# Side-chain edits to a minibinder for a tRNA methylthiotransferase domain

The target is the N-terminal MTTase domain of tRNA-2-methylthio-N(6)-dimethylallyladenosine synthase, a tRNA-modifying enzyme, from *Endomicrobium trichonymphae*. The site is a mostly helical surface edged by loops, where nonpolar side chains lie alongside acidic ones.

Target sequence: MNYLIETIGCQMNVCDSDMLVSIFSAYGASKANNLSEADVVILNTCSVRSQAEQKAFSYLGRVKEFKQKNPCIKIVVIGCMAERLGPNIKKRFSSVDLIIGAKDIGNAALKIMNLFRT

The starting design is a 71-residue minibinder that meets this surface with two helices and the loop between them.

Starting sequence: HLEEFLRKVGKKFKQLRKKFFRKLRKKGIKSIAEANPEQRKFIRKAARKMKREFERSFRKEKKEFLRKLNQ

Backbone model:
Amino acid sequence: MNYLIETIGCQMNVCDSDMLVSIFSAYGASKANNLSEADVVILNTCSVRSQAEQKAFSYLGRVKEFKQKNPCIKIVVIGCMAERLGPNIKKRFSSVDLIIGAKDIGNAALKIMNLFRT
Amino acid sequence: HLEEFLRKVGKKFKQLRKKFFRKLRKKGIKSIAEANPEQRKFIRKAARKMKREFERSFRKEKKEFLRKLNQ
Repeated sequence: MNYLIETIGCQMNVCDSDMLVSIFSAYGASKANNLSEADVVILNTCSVRSQAEQKAFSYLGRVKEFKQKNPCIKIVVIGCMAERLGPNIKKRFSSVDLIIGAKDIGNAALKIMNLFRT
Repeated sequence: HLEEFLRKVGKKFKQLRKKFFRKLRKKGIKSIAEANPEQRKFIRKAARKMKREFERSFRKEKKEFLRKLNQ
């Protein structure tokens, strides 16, 4: 599994992303350098300000367009924006495969791994 | 073994996140977004400590996980 993590937000989001990177490395996942290399794109957002939300929605728009041409890529949204706005995100971006709120962050690696089980 | 490992490290991270937010509340920090410079410094220090505590626990759990795979 090749993964790409985009982190938008605060110190807490950086810590959450670092935790996921540690877990992914323990079971052999590789960091992708760009969207064309990624099997999964993980957007880790802190929804503290409208500017951060705008950056997150802009990123989702770009990844959605990429997925239209590369339908196997998985899109995951995590963090406090996912916790607060998850249903609205899914409604606006139906291509998002998984939304993991901040309260459920401890289960993120397991849930993402399960996206690739057949 | 992998699911058990992921549950254990996830549970520990959740516990450490709760401890982190309790520290912020005790300091009177209601919002990370609205934090002033002094509060932001405290938040950074607390977050680094949480990360170090998680990494120590993670290394222990990873060793146990790898040991079980070799049985």

The structures here are models, and every effect on binding is computed from the modelled interface, not measured. Each variant makes one edit to the baseline, the best design so far, and is compared with it.

## L6S

Replacing leucine with serine at position 6, in the binder's first helix, leaves predicted binding essentially unchanged. L6 nestles among the target's Y27, A109, L110 and M113, while the small, polar serine reaches only Y27. Giving up so much nonpolar contact might be expected to hurt, and the contacts do not explain why it is tolerated. The baseline keeps L6.

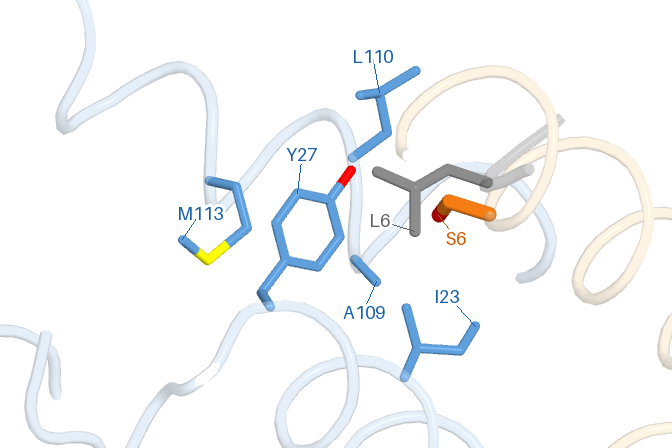
L6S, with the old side chain in gray, the new one in orange, and target residues including Y27, L110 and M113 in blue. The close-ups each come from a single predicted structure, whose polar contacts are dashed; the discussion ignores those that don't recur across predictions.

## A33E

Predicted binding is also about the same with A33E, in the binder's loop. Alanine touches the target's V48 and makes a backbone hydrogen bond to its R49. Glutamate stays against V48, but the hydrogen bond is gone and the new charge forms no salt bridge with the target. The edit is not kept.

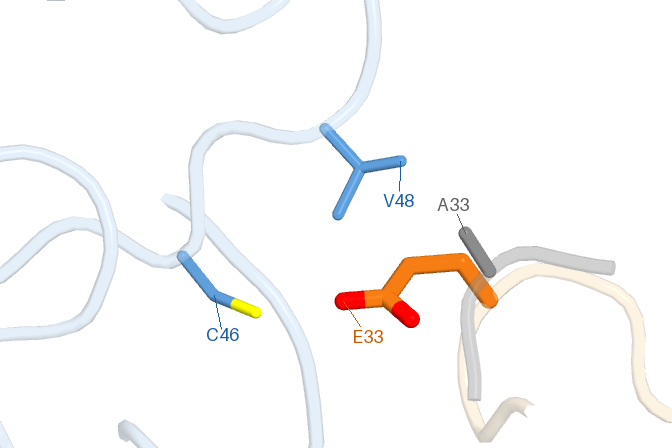
A33E beside the target's C46 and V48.

## F54Y

In the second helix, F54Y reduces predicted binding. The phenylalanine rests on the target's M19, whereas the tyrosine variant cannot be placed reliably on the target. The added hydroxyl may be unwelcome in a nonpolar spot, though there are no dependable new contacts to confirm this. F54 stays.

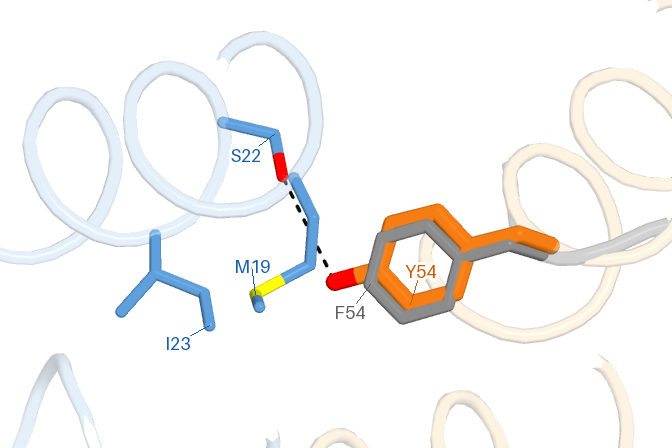
F54Y with the target's M19, S22 and I23.

## R17M

Predicted binding is sharply reduced by R17M, in the first helix. Arginine does several jobs here: it lies against the target's M12 and I105, forms a salt bridge with D16 and hydrogen bonds to the backbone of A102. The variant yields no trustworthy model of the complex, but methionine can make neither polar interaction, which is a likely cause. The baseline retains R17.

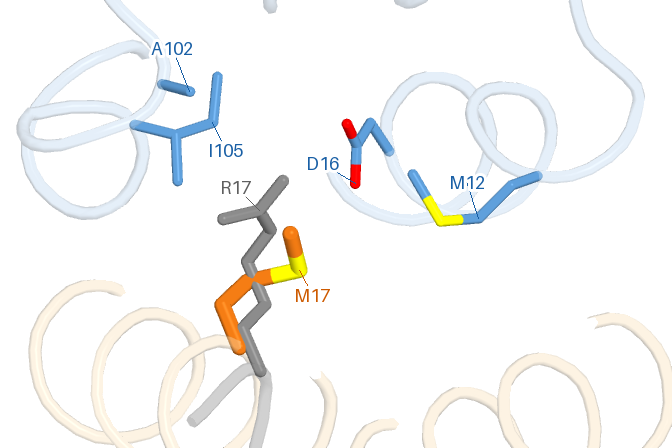
R17M among the target's M12, D16, A102 and I105.

## G10K

G10K, also in the first helix, greatly reduces predicted binding and is dropped. The glycine only grazes the target's G106, and with lysine the binder's placement becomes uncertain. Facing glycines let two backbones come close, so a long side chain probably has no room. A residue with little contact can still matter through its small size.

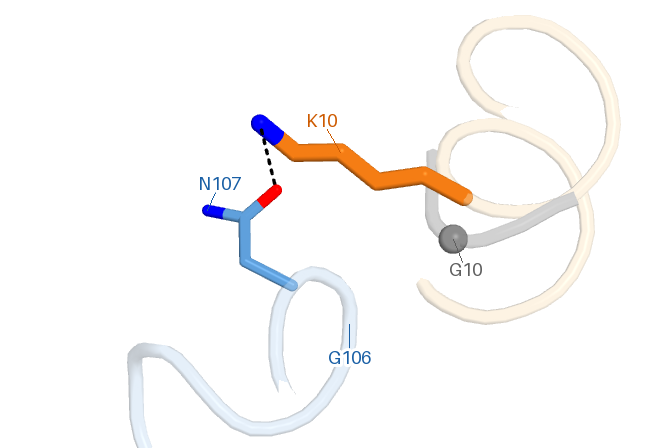
G10K near the target's G106 and N107.

## K14M

One helical turn along, K14M improves predicted binding. Lysine makes only glancing contact with the target's K103, a like charge, while methionine settles onto the target's I105 and G106. A flexible nonpolar chain seems to suit this loop better.

Elsewhere, the binder's I43 and A47 gain contact with the target's Q11, and its R17 loses the hydrogen bond to the target's A102, suggesting that this bond is dispensable. K14M joins the baseline.

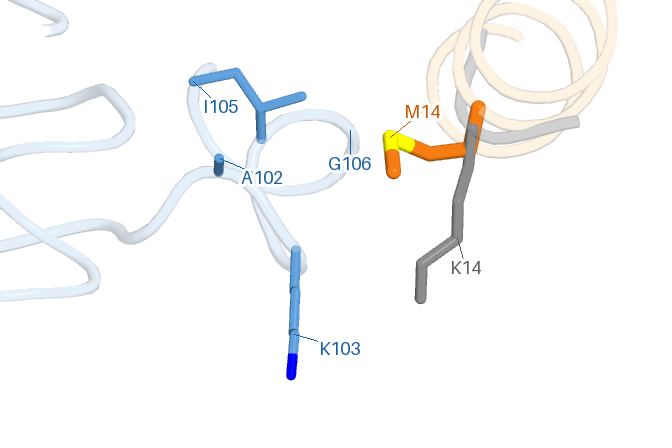
K14M alongside the target's A102, K103, I105 and G106.

## L2G

Removing a side chain near the start of the first helix, with L2G, has little effect on predicted binding. Leucine leans on the target's Y27 and M113, whereas glycine offers a backbone hydrogen bond to Y27. The binder's F5 also reaches that tyrosine, while its L6 loses the target's A109 and M113. These shifts may roughly cancel, and L2 remains.

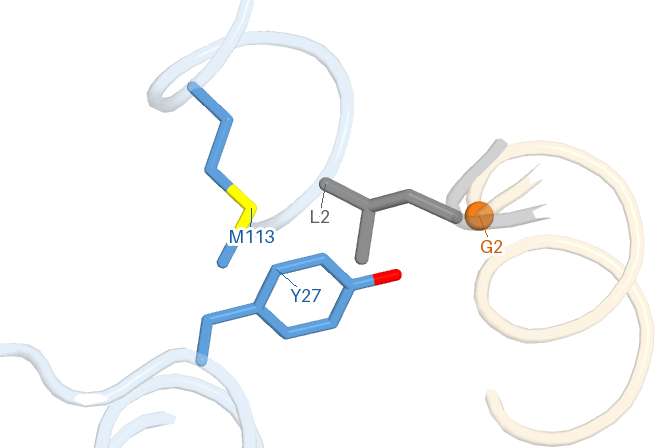
L2G next to the target's Y27 and M113.

## M14V

With valine in place of the baseline's M14, predicted binding is reduced. Methionine sits snugly against the target's I105 and G106, which valine scarcely reaches, and the binder's L2 and L6 both lose the target's M113. Being nonpolar is apparently not enough at this first-helix position, where length seems to count too. M14 is retained.

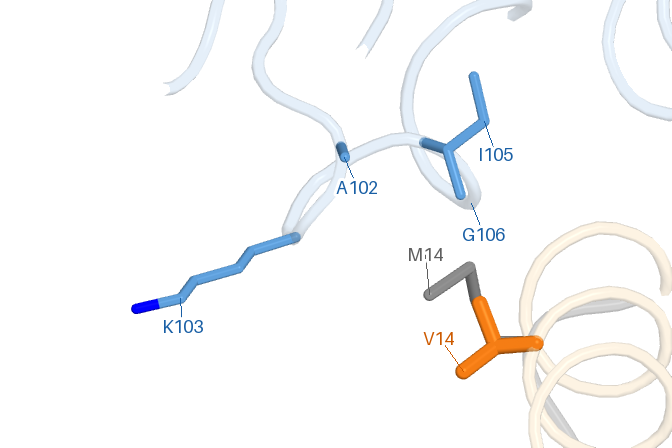
M14V with the target's A102, K103, I105 and G106.

## F54Y on the K14M baseline

Made on the baseline that carries M14, the second-helix edit F54Y again reduces predicted binding. This time the variant can be placed, and tyrosine touches the target's M19 just as phenylalanine does, while the binder's L6 loses the target's A109. The hydroxyl gains no hydrogen bond to the target, so it may be drawn out of water with nothing in return. The baseline keeps F54.

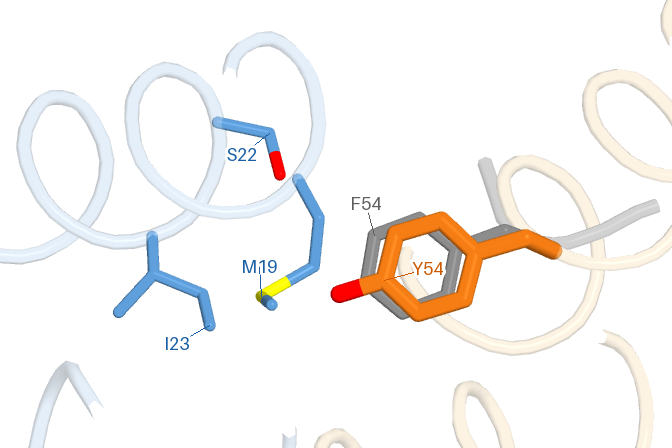
F54Y shown against the target's M19, S22 and I23.

## F58Y

The same substitution a turn farther along the second helix, F58Y, reduces predicted binding as well. Phenylalanine covers the target's S22, I23 and A26. Tyrosine keeps S22 and I23 and adds a hydrogen bond to the S22 backbone, but lets go of A26. The new bond presumably fails to repay the lost packing and the cost of shedding water, and the edit is set aside.

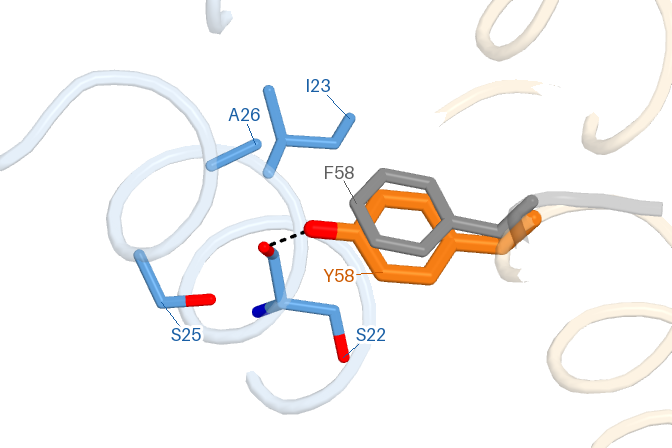
F58Y beside the target's S22, I23, S25 and A26.

## F13L

Back in the first helix, predicted binding holds about steady with F13L. The aromatic ring touches the target's D16, M19 and I105, of which leucine keeps only M19. Changes elsewhere run both ways: for example, the binder's F54 gains the target's I23, but its F21 and M50 lose the target's M12 and C15, respectively. The ring appears unnecessary, though the baseline does not change.

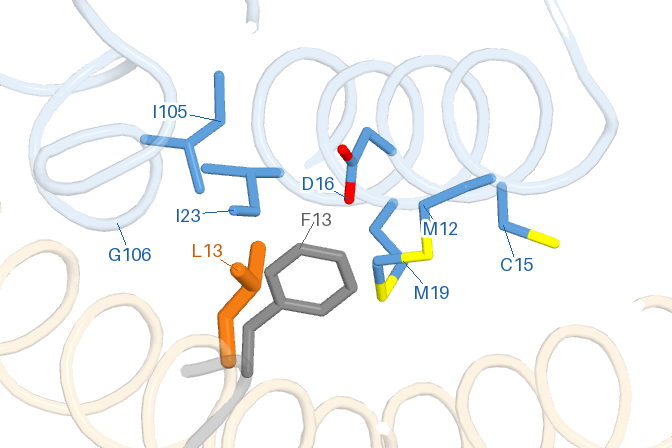
F13L among target residues including D16, M19 and I105.

## F5I

F5I, early in the first helix, leaves predicted binding much as it was. Phenylalanine meets the target's A26, while isoleucine merely brushes its Y27. The binder's L2 and L6 lose some contact, but its F54 and F58 pick up the target's I23 and Y27, perhaps in compensation. The edit is not carried forward.

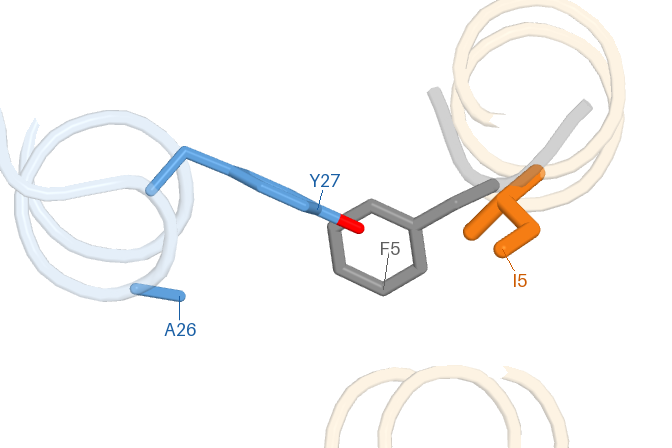
F5I near the target's A26 and Y27.

## F13V

Predicted binding improves when the first helix's F13 becomes valine. Valine gives up the ring's contacts with the target's D16 and I105, keeps M19 and adds G106. The binder's M14 and F54 now reach the target's K103 and I23, respectively, although its I43 and A47 leave the target's Q11.

A compact side chain may let the helix seat more closely. That would fit the neutral result for leucine, which is intermediate in size and does not gain the target's G106. F13V joins K14M in the baseline.

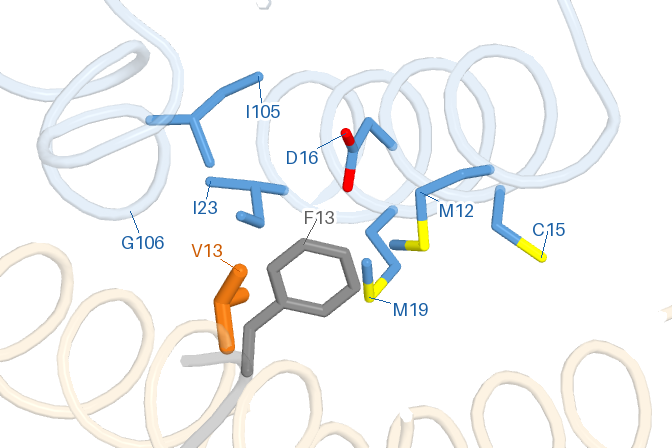
F13V among target residues including D16, M19, I105 and G106.

## K51M

K51M, in the second helix, improves predicted binding. Lysine forms a salt bridge with the target's D18, which methionine abandons to lie against the target's C15 and M19. The binder's I43 and A47 also regain the target's Q11, and its F54 adds the target's S22. Surface salt bridges often contribute little because water competes for both charges, so covering nonpolar surface is plausibly the better trade here. The baseline takes on M51.

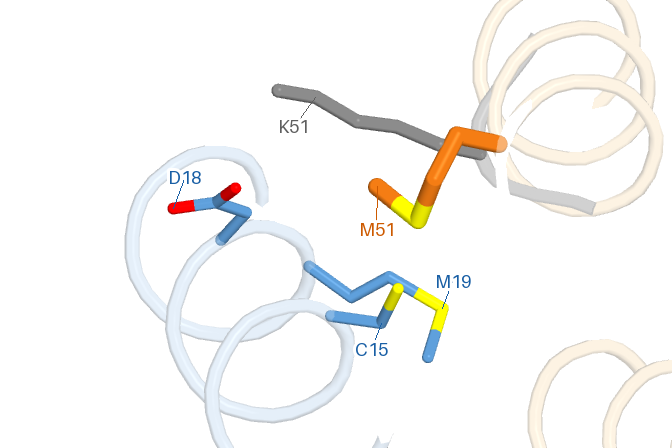
K51M with the target's C15, D18 and M19.

## I32M

The loop edit I32M brings no clear change in predicted binding. Isoleucine touches the target's C10, and the longer methionine extends to Q11 and M12 as well. The wider contact may be offset by the cost of holding a flexible side chain still. I32 stays.

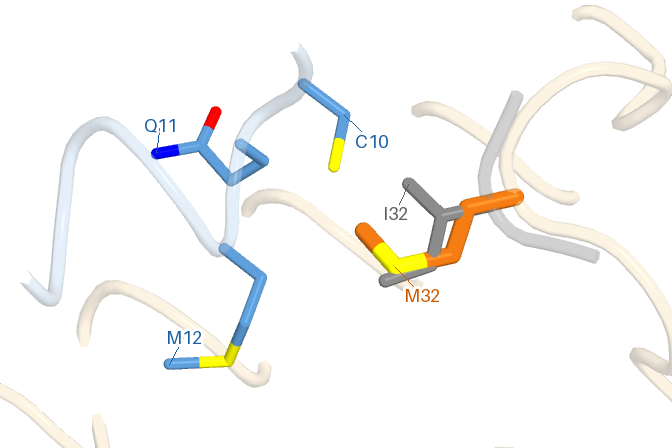
I32M alongside the target's C10, Q11 and M12.

## R7Y

Predicted binding is effectively unchanged by R7Y, in the first helix. Arginine lies against the target's L110, while tyrosine finds no consistent partner on the target. That contact therefore seems to contribute little, and the baseline keeps R7.

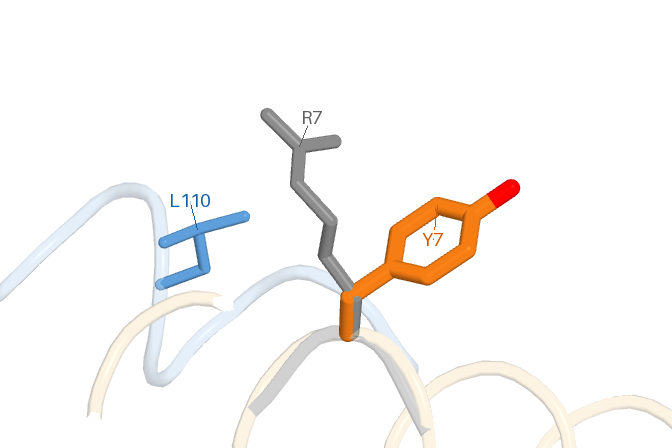
R7Y near the target's L110.

## K14M, F13V and K51M together

The best design overall carries K14M, F13V and K51M, and its predicted binding is greatly improved over the start. Its interface is modelled with confidence, though whether it really binds is unknown.

Final sequence: HLEEFLRKVGKKVMQLRKKFFRKLRKKGIKSIAEANPEQRKFIRKAARKMMREFERSFRKEKKEFLRKLNQ

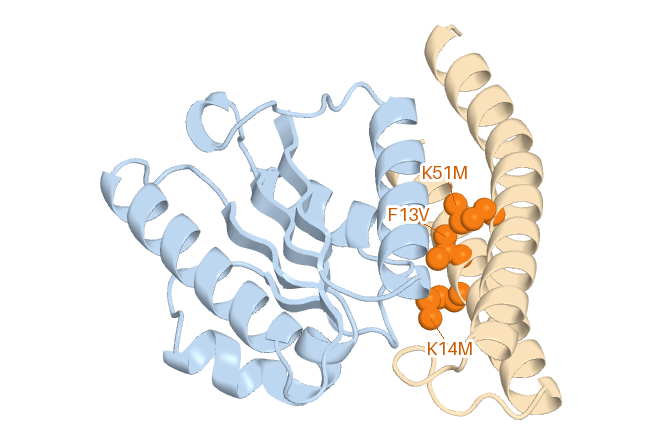
The whole final complex, with the target in pale blue, the binder in pale orange and the side chains changed by F13V, K14M and K51M as orange spheres.

## What this target wants from a binder

The predictions favor nonpolar cover along the target's M12, C15, M19, I23 and A26. The binder's second helix supplies much of it through M50, M51, F54 and F58, with V9, F20 and F21 contributing from the first. Methionine is preferred to lysine at position 51, even at the price of a salt bridge. Phenylalanine is preferred at 54 and 58, where tyrosine is best avoided.

Along the target's loop from K103 to G106, the predictions favor a careful match of sizes: glycine at binder position 10, a compact valine at 13 and a long, nonpolar methionine at 14. Lysine at 10 and valine at 14 both reduce predicted binding. The charge to preserve is the binder's R17, which pairs with the target's D16 while also covering its M12 and I105. Swapping a basic residue for methionine is thus favored at 14 and 51 but strongly disfavored at 17.

Binder positions 2, 5, 6, 7, 32 and 33 each tolerate the one edit tried there. On this evidence, predicted binding depends most on the middle of the first helix and the nonpolar face of the second.